The target was the ATP-dependent Clp protease adaptor ClpS from Actinomycetota: MAATKRGPARESAPATQRKNRTEPPYNVLLHNDWSNSMTRVVLVLRRVVPGMTFARATGIMLEAHTRGKSVVKSCHRELAELYEERLEAEGLTASVERA

The starting binder was a nanobody of 126 residues: QVQLQESGGGLVQAGGSLRLSCAASGRLFSRSVMGWYRQAPGKEREFVATIDSDGDTDYADSVKGRFTISRDNAKNTVYLQMNSLKPEDTAVYYCAAVNFEYSSSGRLGDGATLYWGQGTQVTVSS

Predicted structure:
């Protein structure tokens, strides 16, 4: 890992206890997929990504449909790569890129 | 089928407010995911807000805290309250609905249909 630094400025004592250099965020992208139904895309997003709501999954699906791609989640690289793998295992087209 | 009609757009000074409405014709509005999208000249249509059948909402970062999506299922209408408007909010605003099929047991079926409205112009002057 790169050198660790403190995270964003915060109030109060718990923030000063952490030595955490956040890795540059990575975006998990969903790409437009003409072969998967809208319903299937939404269901897969909700199954793969913890805390994914119906509203958010539908929004991601529509954005991929209209703009060719959409950001599913921003997170550190290793987790982003895991989400990419899980999405592709379900038949969706996904990628990871640095935010 | 389902038709969506937006209204409430117009010209407003920066810092002002507008409320957009989107009336849906047809059945099953209460089970649809509704959303607002916008398209500025020379740009692609971009996400603004969604509200699902459970009432959960999602917003683009650029509008969080300023815009509020809501729905009135009895009137088959979704609203976008837009406060603290900025010139960057100038766009044609489109209502969208995704109407999901449900099985007799209440589980999502395999079909879904996407509907778009015709759009309403919002212009924010500085």
């Amino acid at each position: 890992m790169a050198a660790t630094k403190r995270g964003p400025a915060r109030e109060s004592a718990p923030a000063t206890q952490r030595k955490n250099r956040t890795e540059p965020p990575y975006n998990v992208l969903l790409h437009n997929d003409w072969s998967n139904s809208m319903t299937r895309v939404v269901l897969v997003l909700r199954r793969v990504v913890p805390g994914m709501t119906f509203a958010r999954a539908t929004g991601i699906m529509l954005e991929a449909h209209t703009r060719g791609k959409s950001v599913v989640k921003s997170c550190h690289r290793e987790l982003a790569e895991l989400y990419e793998e899980r999405l592709e295992a379900e038949g969706l087209t996904a990628s990871v890129e640095r935010a | 089928q389902v038709q969506l009609q937006e209204s409430g757009g117009g010209l407003v000074q920066a810092g002002g407010s507008l409320r957009l409405s989107c009336a849906a014709s047809g059945r099953l509005f209460s089970r649809s995911v509704m959303g607002w999208y916008r398209q500025a000249p020379g740009k692609e249509r971009e996400f603004v807000a969604t509200i699902d059948s459970d009432g959960d909402t999602d917003y683009a970062d650029s509008v969080k805290g300023r815009f509020t999506i809501s729905r009135d299922n009895a009137k088959n209408t979704v609203y976008l309250q837009m406060n603290s408007l900025k010139p960057e909010d100038t766009a044609v605003y489109y209502c969208a609905a995704v109407n999901f099929e449900y099985s007799s047991s209440g589980r999502l079926g395999d079909g879904a249909t996407l509907y778009w409205g015709q759009g309403t112009q919002v212009t924010v002057s500085s």

The site was a mostly helical surface spanning target residues S37 to L43 and F54 to R67. At the start, binder F100 and L108 in CDR3 covered a largely hydrophobic patch of target T39, V42, L43, F54 and T58, while binder L114 lay against target M38 and L62. CDR2 met target F54, A55 and R56, and binder framework residue E44 formed a salt bridge with target R67. Numbering is sequential along each chain and follows no antibody scheme. All structures and binding outcomes described here were predicted by computer rather than measured.

Round 1 tested the S53N+Y102N variant, which was predicted to bind far less favorably than the starting design. Binder S53 and Y102 had only grazed target F54, and neither asparagine made a lasting contact. Such small changes did not readily explain the loss, and the two replacements were not tested separately.

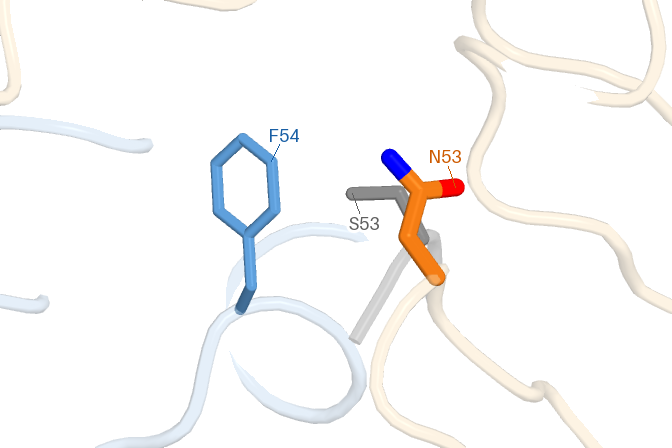
S53N near target F54, with the old side chain in gray, the new one in orange and the target in blue. The close-ups each come from a single predicted structure, whose polar contacts are dashed; the description keeps to bonds found in a majority of the models.

In round 2, the D52Q variant underperformed the starting design in predicted binding. Glutamine kept the contact with target F54 and the hydrogen bond to the backbone of target A55, but no longer packed against that alanine. The longer side chain may have fitted this part of CDR2 less well.

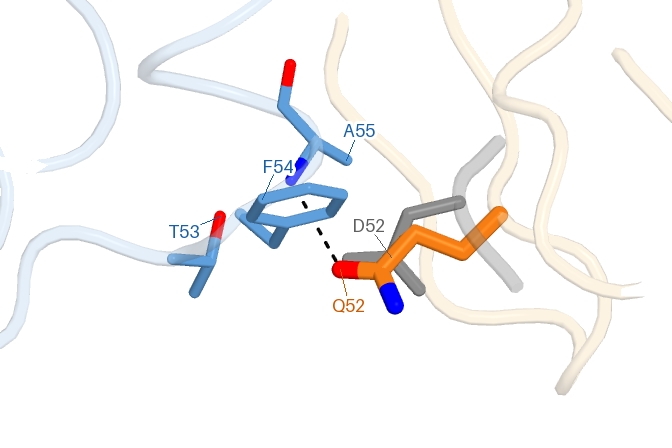
D52Q beside target T53, F54 and A55.

Introduced in round 3, F100M severely compromised the predicted affinity. The phenylalanine had rested on target T39, V42, F54 and T58, whereas the variant could not be placed reliably on the target. A flexible methionine probably could not substitute for the broad, rigid ring.

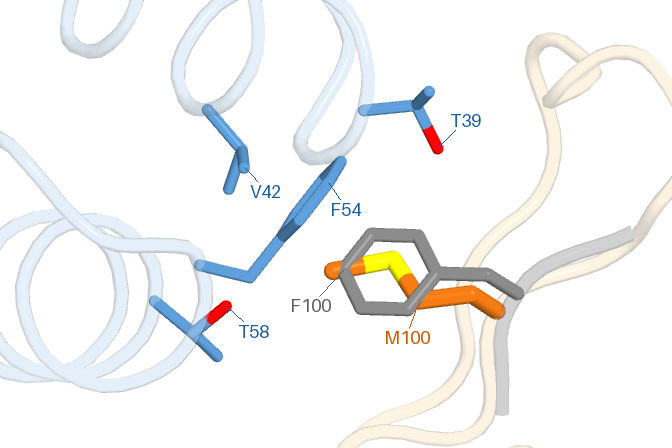
F100M with target T39, V42, F54 and T58.

In round 4, G109T+L114H was predicted to benefit binding, and this variant became the best design so far. Binder G109 had scarcely reached target T39, but T109 formed a backbone hydrogen bond to it. Binder H114 retained the leucine's contacts with target M38 and L62 and added target H65. In the binder framework, Y37 gained contacts with target G59 and E63, and F47 a backbone hydrogen bond to that glutamate. This round alone could not divide the credit between the replacements.

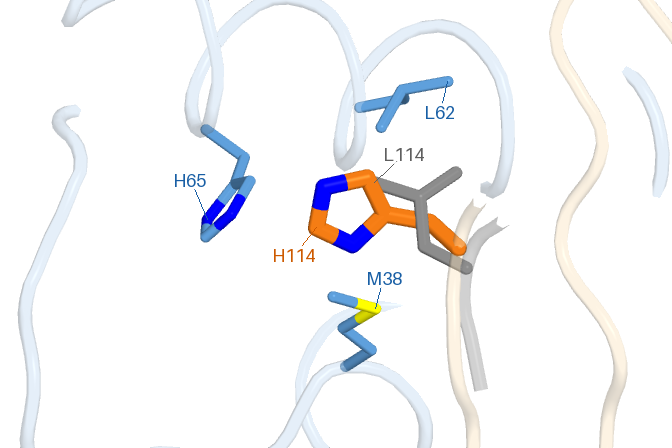
L114H beside target M38, L62 and H65.

With D58N in round 5, the modelled binder ended up binding about as well as before, and the replacement was not kept. The aspartate had lain against target R56, and asparagine touched both R56 and its neighbor A55. A negative charge thus appeared dispensable at this CDR2 position.

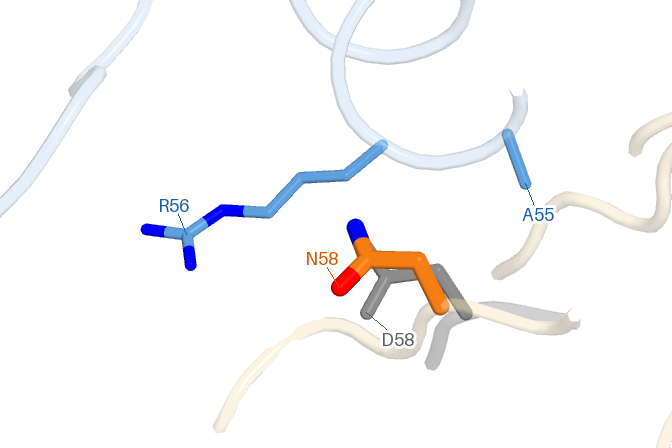
D58N beside target A55 and R56.

For D52F+F100Y in round 6, the computed affinity was severely compromised. Binder D52 had contacted target F54 and A55, and binder F100 target V42, F54 and T58, but the variant had no dependable binding arrangement. Extra bulk at position 52, a hydroxyl facing the hydrophobic patch, or both could have been responsible.

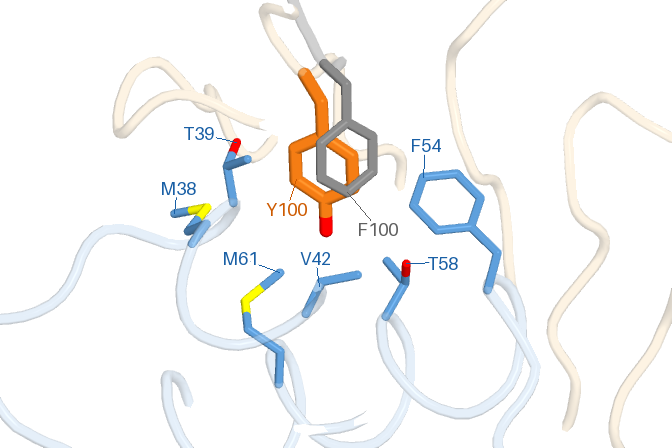
F100Y overlaid on the earlier design's pose, with target M38, T39, V42, F54, T58 and M61.

In round 7, the T109E variant was predicted to bind more favorably than the best design so far and succeeded it. Glutamate preserved the backbone hydrogen bond to target T39, while packing was lost between binder D110 and target S37 and between binder H114 and target M38. No new salt bridge appeared, and the contacts left the gain unexplained.

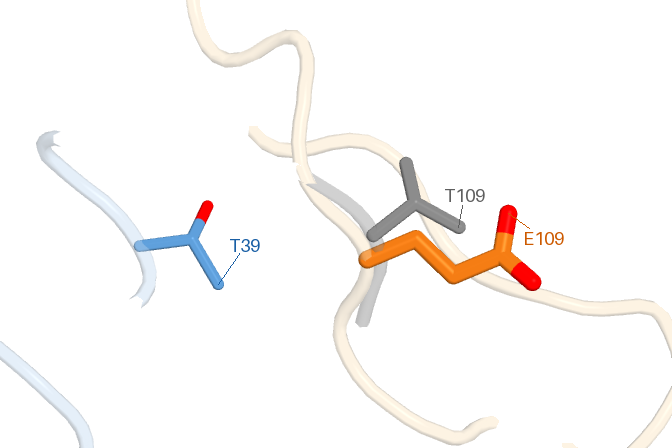
T109E beside target T39.

In round 8, predicted binding of the D58Y+A112M variant fell far short of the best design so far. Tyrosine still touched target R56 but lacked the salt bridge that binder D58 made in that design. Binder M112 reached target M61 in addition to M38, which alanine had already contacted. Either larger side chain may have crowded the interface.

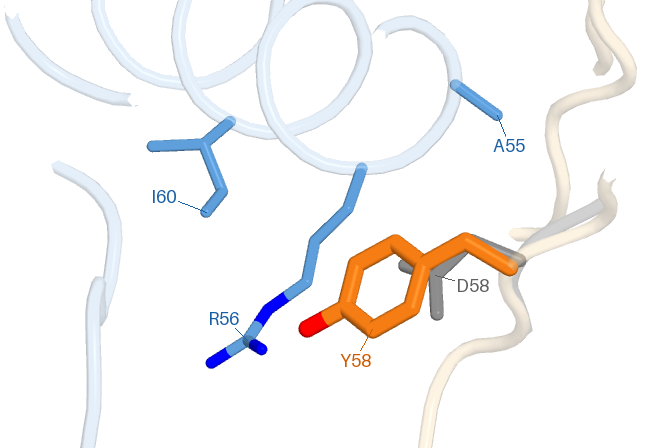
D58Y with target A55, R56 and I60.

When introduced in round 9, D52M gave a lower predicted affinity. Methionine packed against target F54 and A55, as aspartate had, but lost the hydrogen bond to that alanine's backbone. Together with D52Q, this suggested that a short polar side chain suited the position.

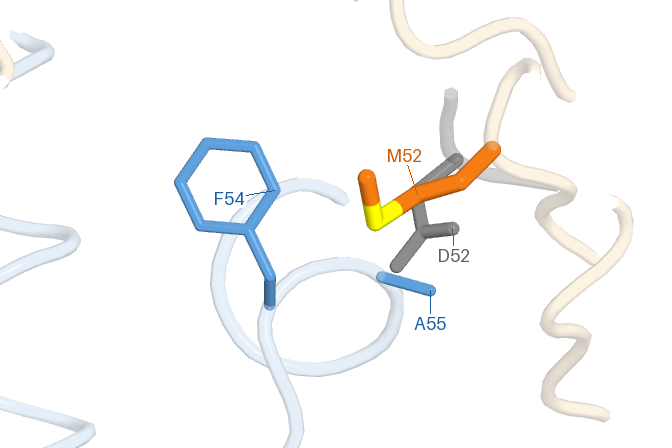
D52M beside target F54 and A55.

In round 10, D56L was expected to be detrimental to binding relative to the best design so far. Binder D56 had merely brushed target A55. Leucine settled against target T53, while binder D52 lost its contact with target F54, so the new packing may have come at the expense of the loop's existing fit.

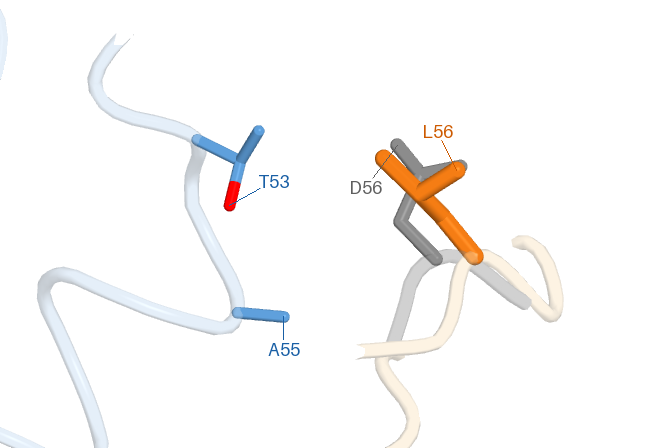
D56L near target T53 and A55.

With D58S in round 11, the binder ended up binding better in the model, and the replacement was carried forward with E109 and H114. Serine gave up the salt bridge to target R56 but packed against both target A55 and R56, and binder H114 regained target M38. Because asparagine had touched the same pair without benefit, the smaller size of serine may have mattered.

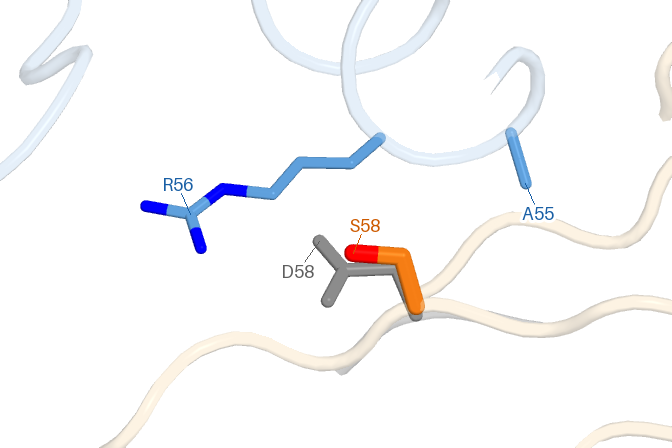
D58S beside target A55 and R56.

The predicted affinity for E101V+H114L, in round 12, was greatly reduced. Neither residue at binder position 101 had a stable target contact, and both residues at 114 touched target M38 and L62. Elsewhere, the salt bridge to target R67 moved from binder E44 to E46, and binder V98 and W116 lost target M61 and L62, respectively. This round did not isolate either replacement.

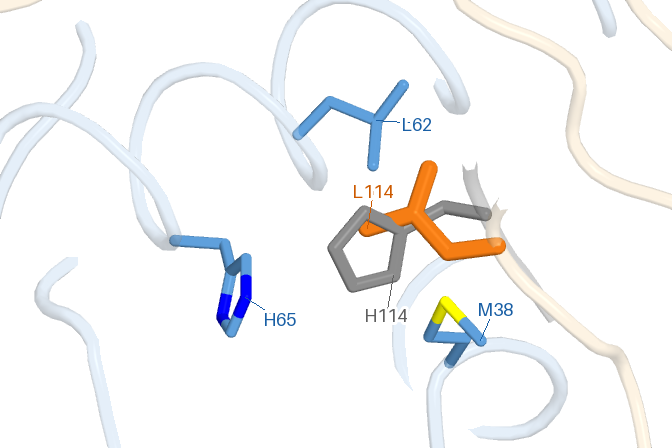
H114L with target M38, L62 and H65.

In round 13, the S58H variant was computed to bind less favorably than the best design so far. Histidine kept the contact with target R56 but not with target A55, and binder D52 lost target F54. The ring may have been too bulky for CDR2 to sit closely.

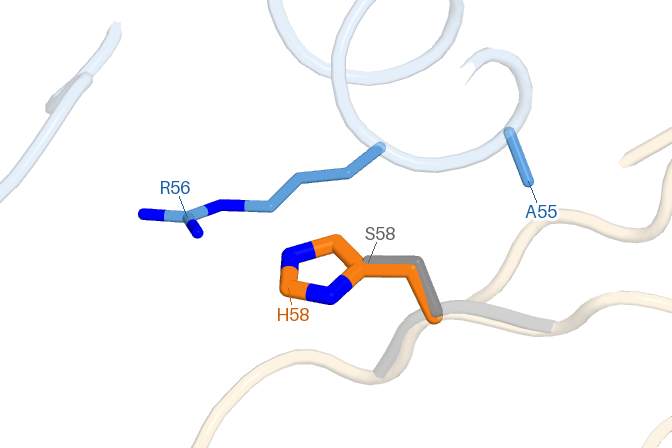
S58H beside target A55 and R56.

In round 14, the E101Q variant paralleled the best design so far in predicted binding and was not retained. Neither side chain steadily engaged the target, although binder L108 picked up a contact with target T39. The charge at binder position 101 seemed to matter little.

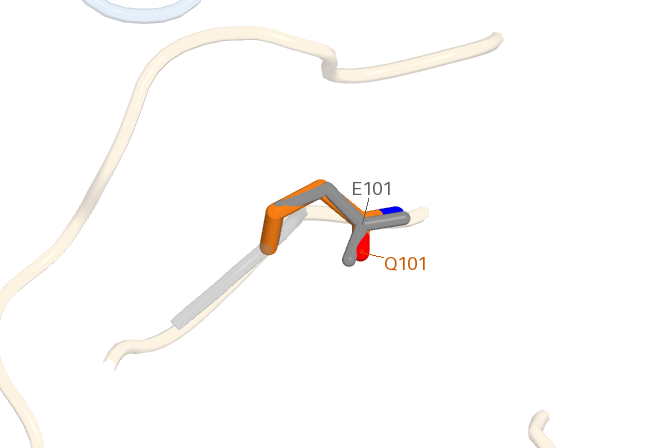
E101Q, with no target residue close enough to be drawn.

Placed in the binder in round 15, F100I gave a much weaker computed affinity. The ring's contacts with target V42, F54 and T58 gave way to a complex too uncertain to interpret. As with methionine, hydrophobic character alone appeared insufficient.

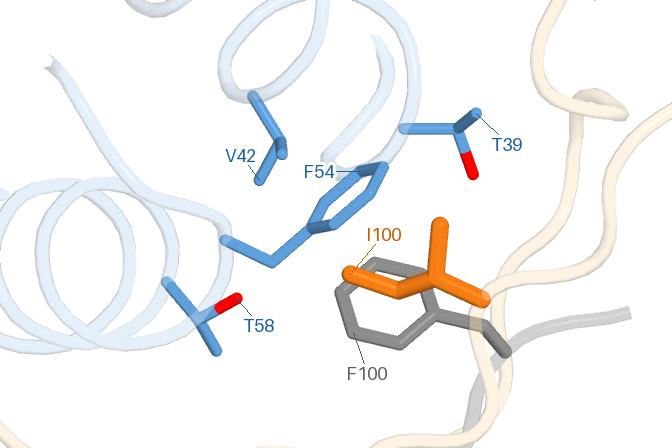
F100I with target T39, V42, F54 and T58.

In round 16, S58Y+E109L was predicted to be detrimental to binding. Tyrosine maintained the serine's contacts with target A55 and R56, and leucine maintained the backbone hydrogen bond to target T39. The contacts therefore did not explain the decline, which could have arisen from either replacement.

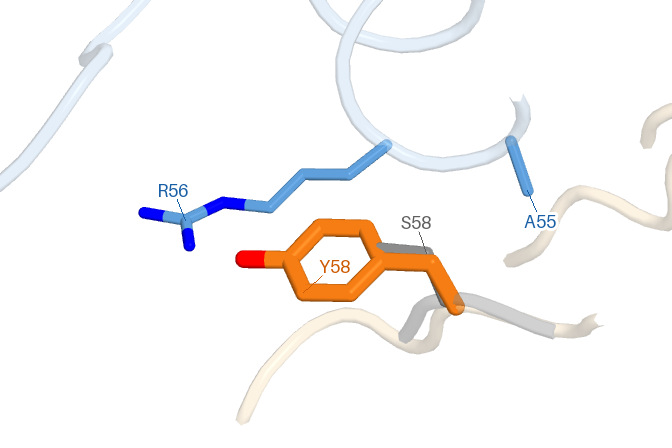
S58Y beside target A55 and R56.

With H114L alone in round 17, the modelled binder ended up binding far worse. Leucine still touched target M38 and L62, but binder Y37 and F47 lost the interactions with target E63 gained in round 4, and binder E44 lost its salt bridge to target R67. Histidine may thus have helped seat the framework against the target helix. This reversion could also have accounted for the loss in round 12.

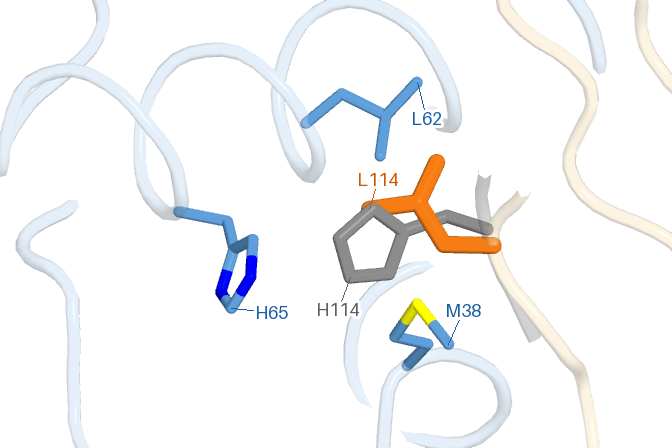
H114L beside target M38, L62 and H65.

For F100L in round 18, the predicted affinity was severely compromised. Leucine reached only target F54, losing target V42 and T58, and the salt bridge from binder E44 to target R67 disappeared. The smaller side chain apparently could not span the patch.

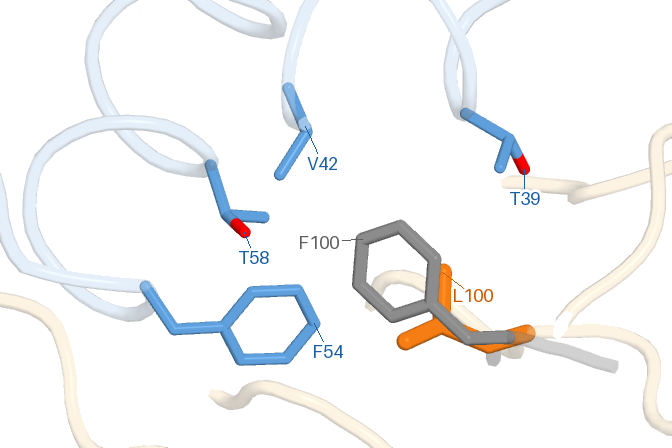
F100L with target T39, V42, F54 and T58.

The best design overall came from round 11, carried D58S+G109E+L114H relative to the start, and was predicted to bind far better than the starting nanobody. Its sequence was: QVQLQESGGGLVQAGGSLRLSCAASGRLFSRSVMGWYRQAPGKEREFVATIDSDGDTSYADSVKGRFTISRDNAKNTVYLQMNSLKPEDTAVYYCAAVNFEYSSSGRLEDGATHYWGQGTQVTVSS

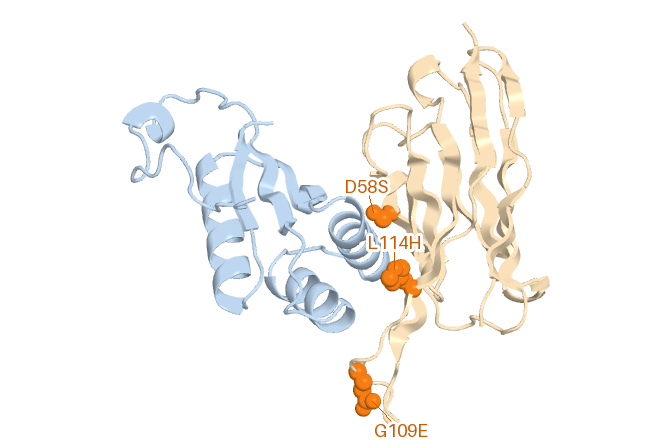
The final complex, with the target in pale blue, the binder in pale orange and the side chains that differ from the start as orange spheres.

Taken together, the predictions favored a binder with phenylalanine at position 100, spanning target V42, F54 and T58, and histidine at 114, beside target M38 and L62. In CDR2 they favored short polar side chains, namely aspartate at 52 against target F54 and serine at 58 against target A55 and R56, where a salt bridge was not required. Glutamate was preferred to threonine at binder position 109, although both bonded to target T39 through the backbone. Contacts from binder Y37, F47 and E44 to target E63 and R67 accompanied the best design, but these framework positions were never varied. The predictions argued against aliphatic replacements at binder position 100, leucine at 114 or 56, longer side chains at 52 and, probably, bulky rings at 58.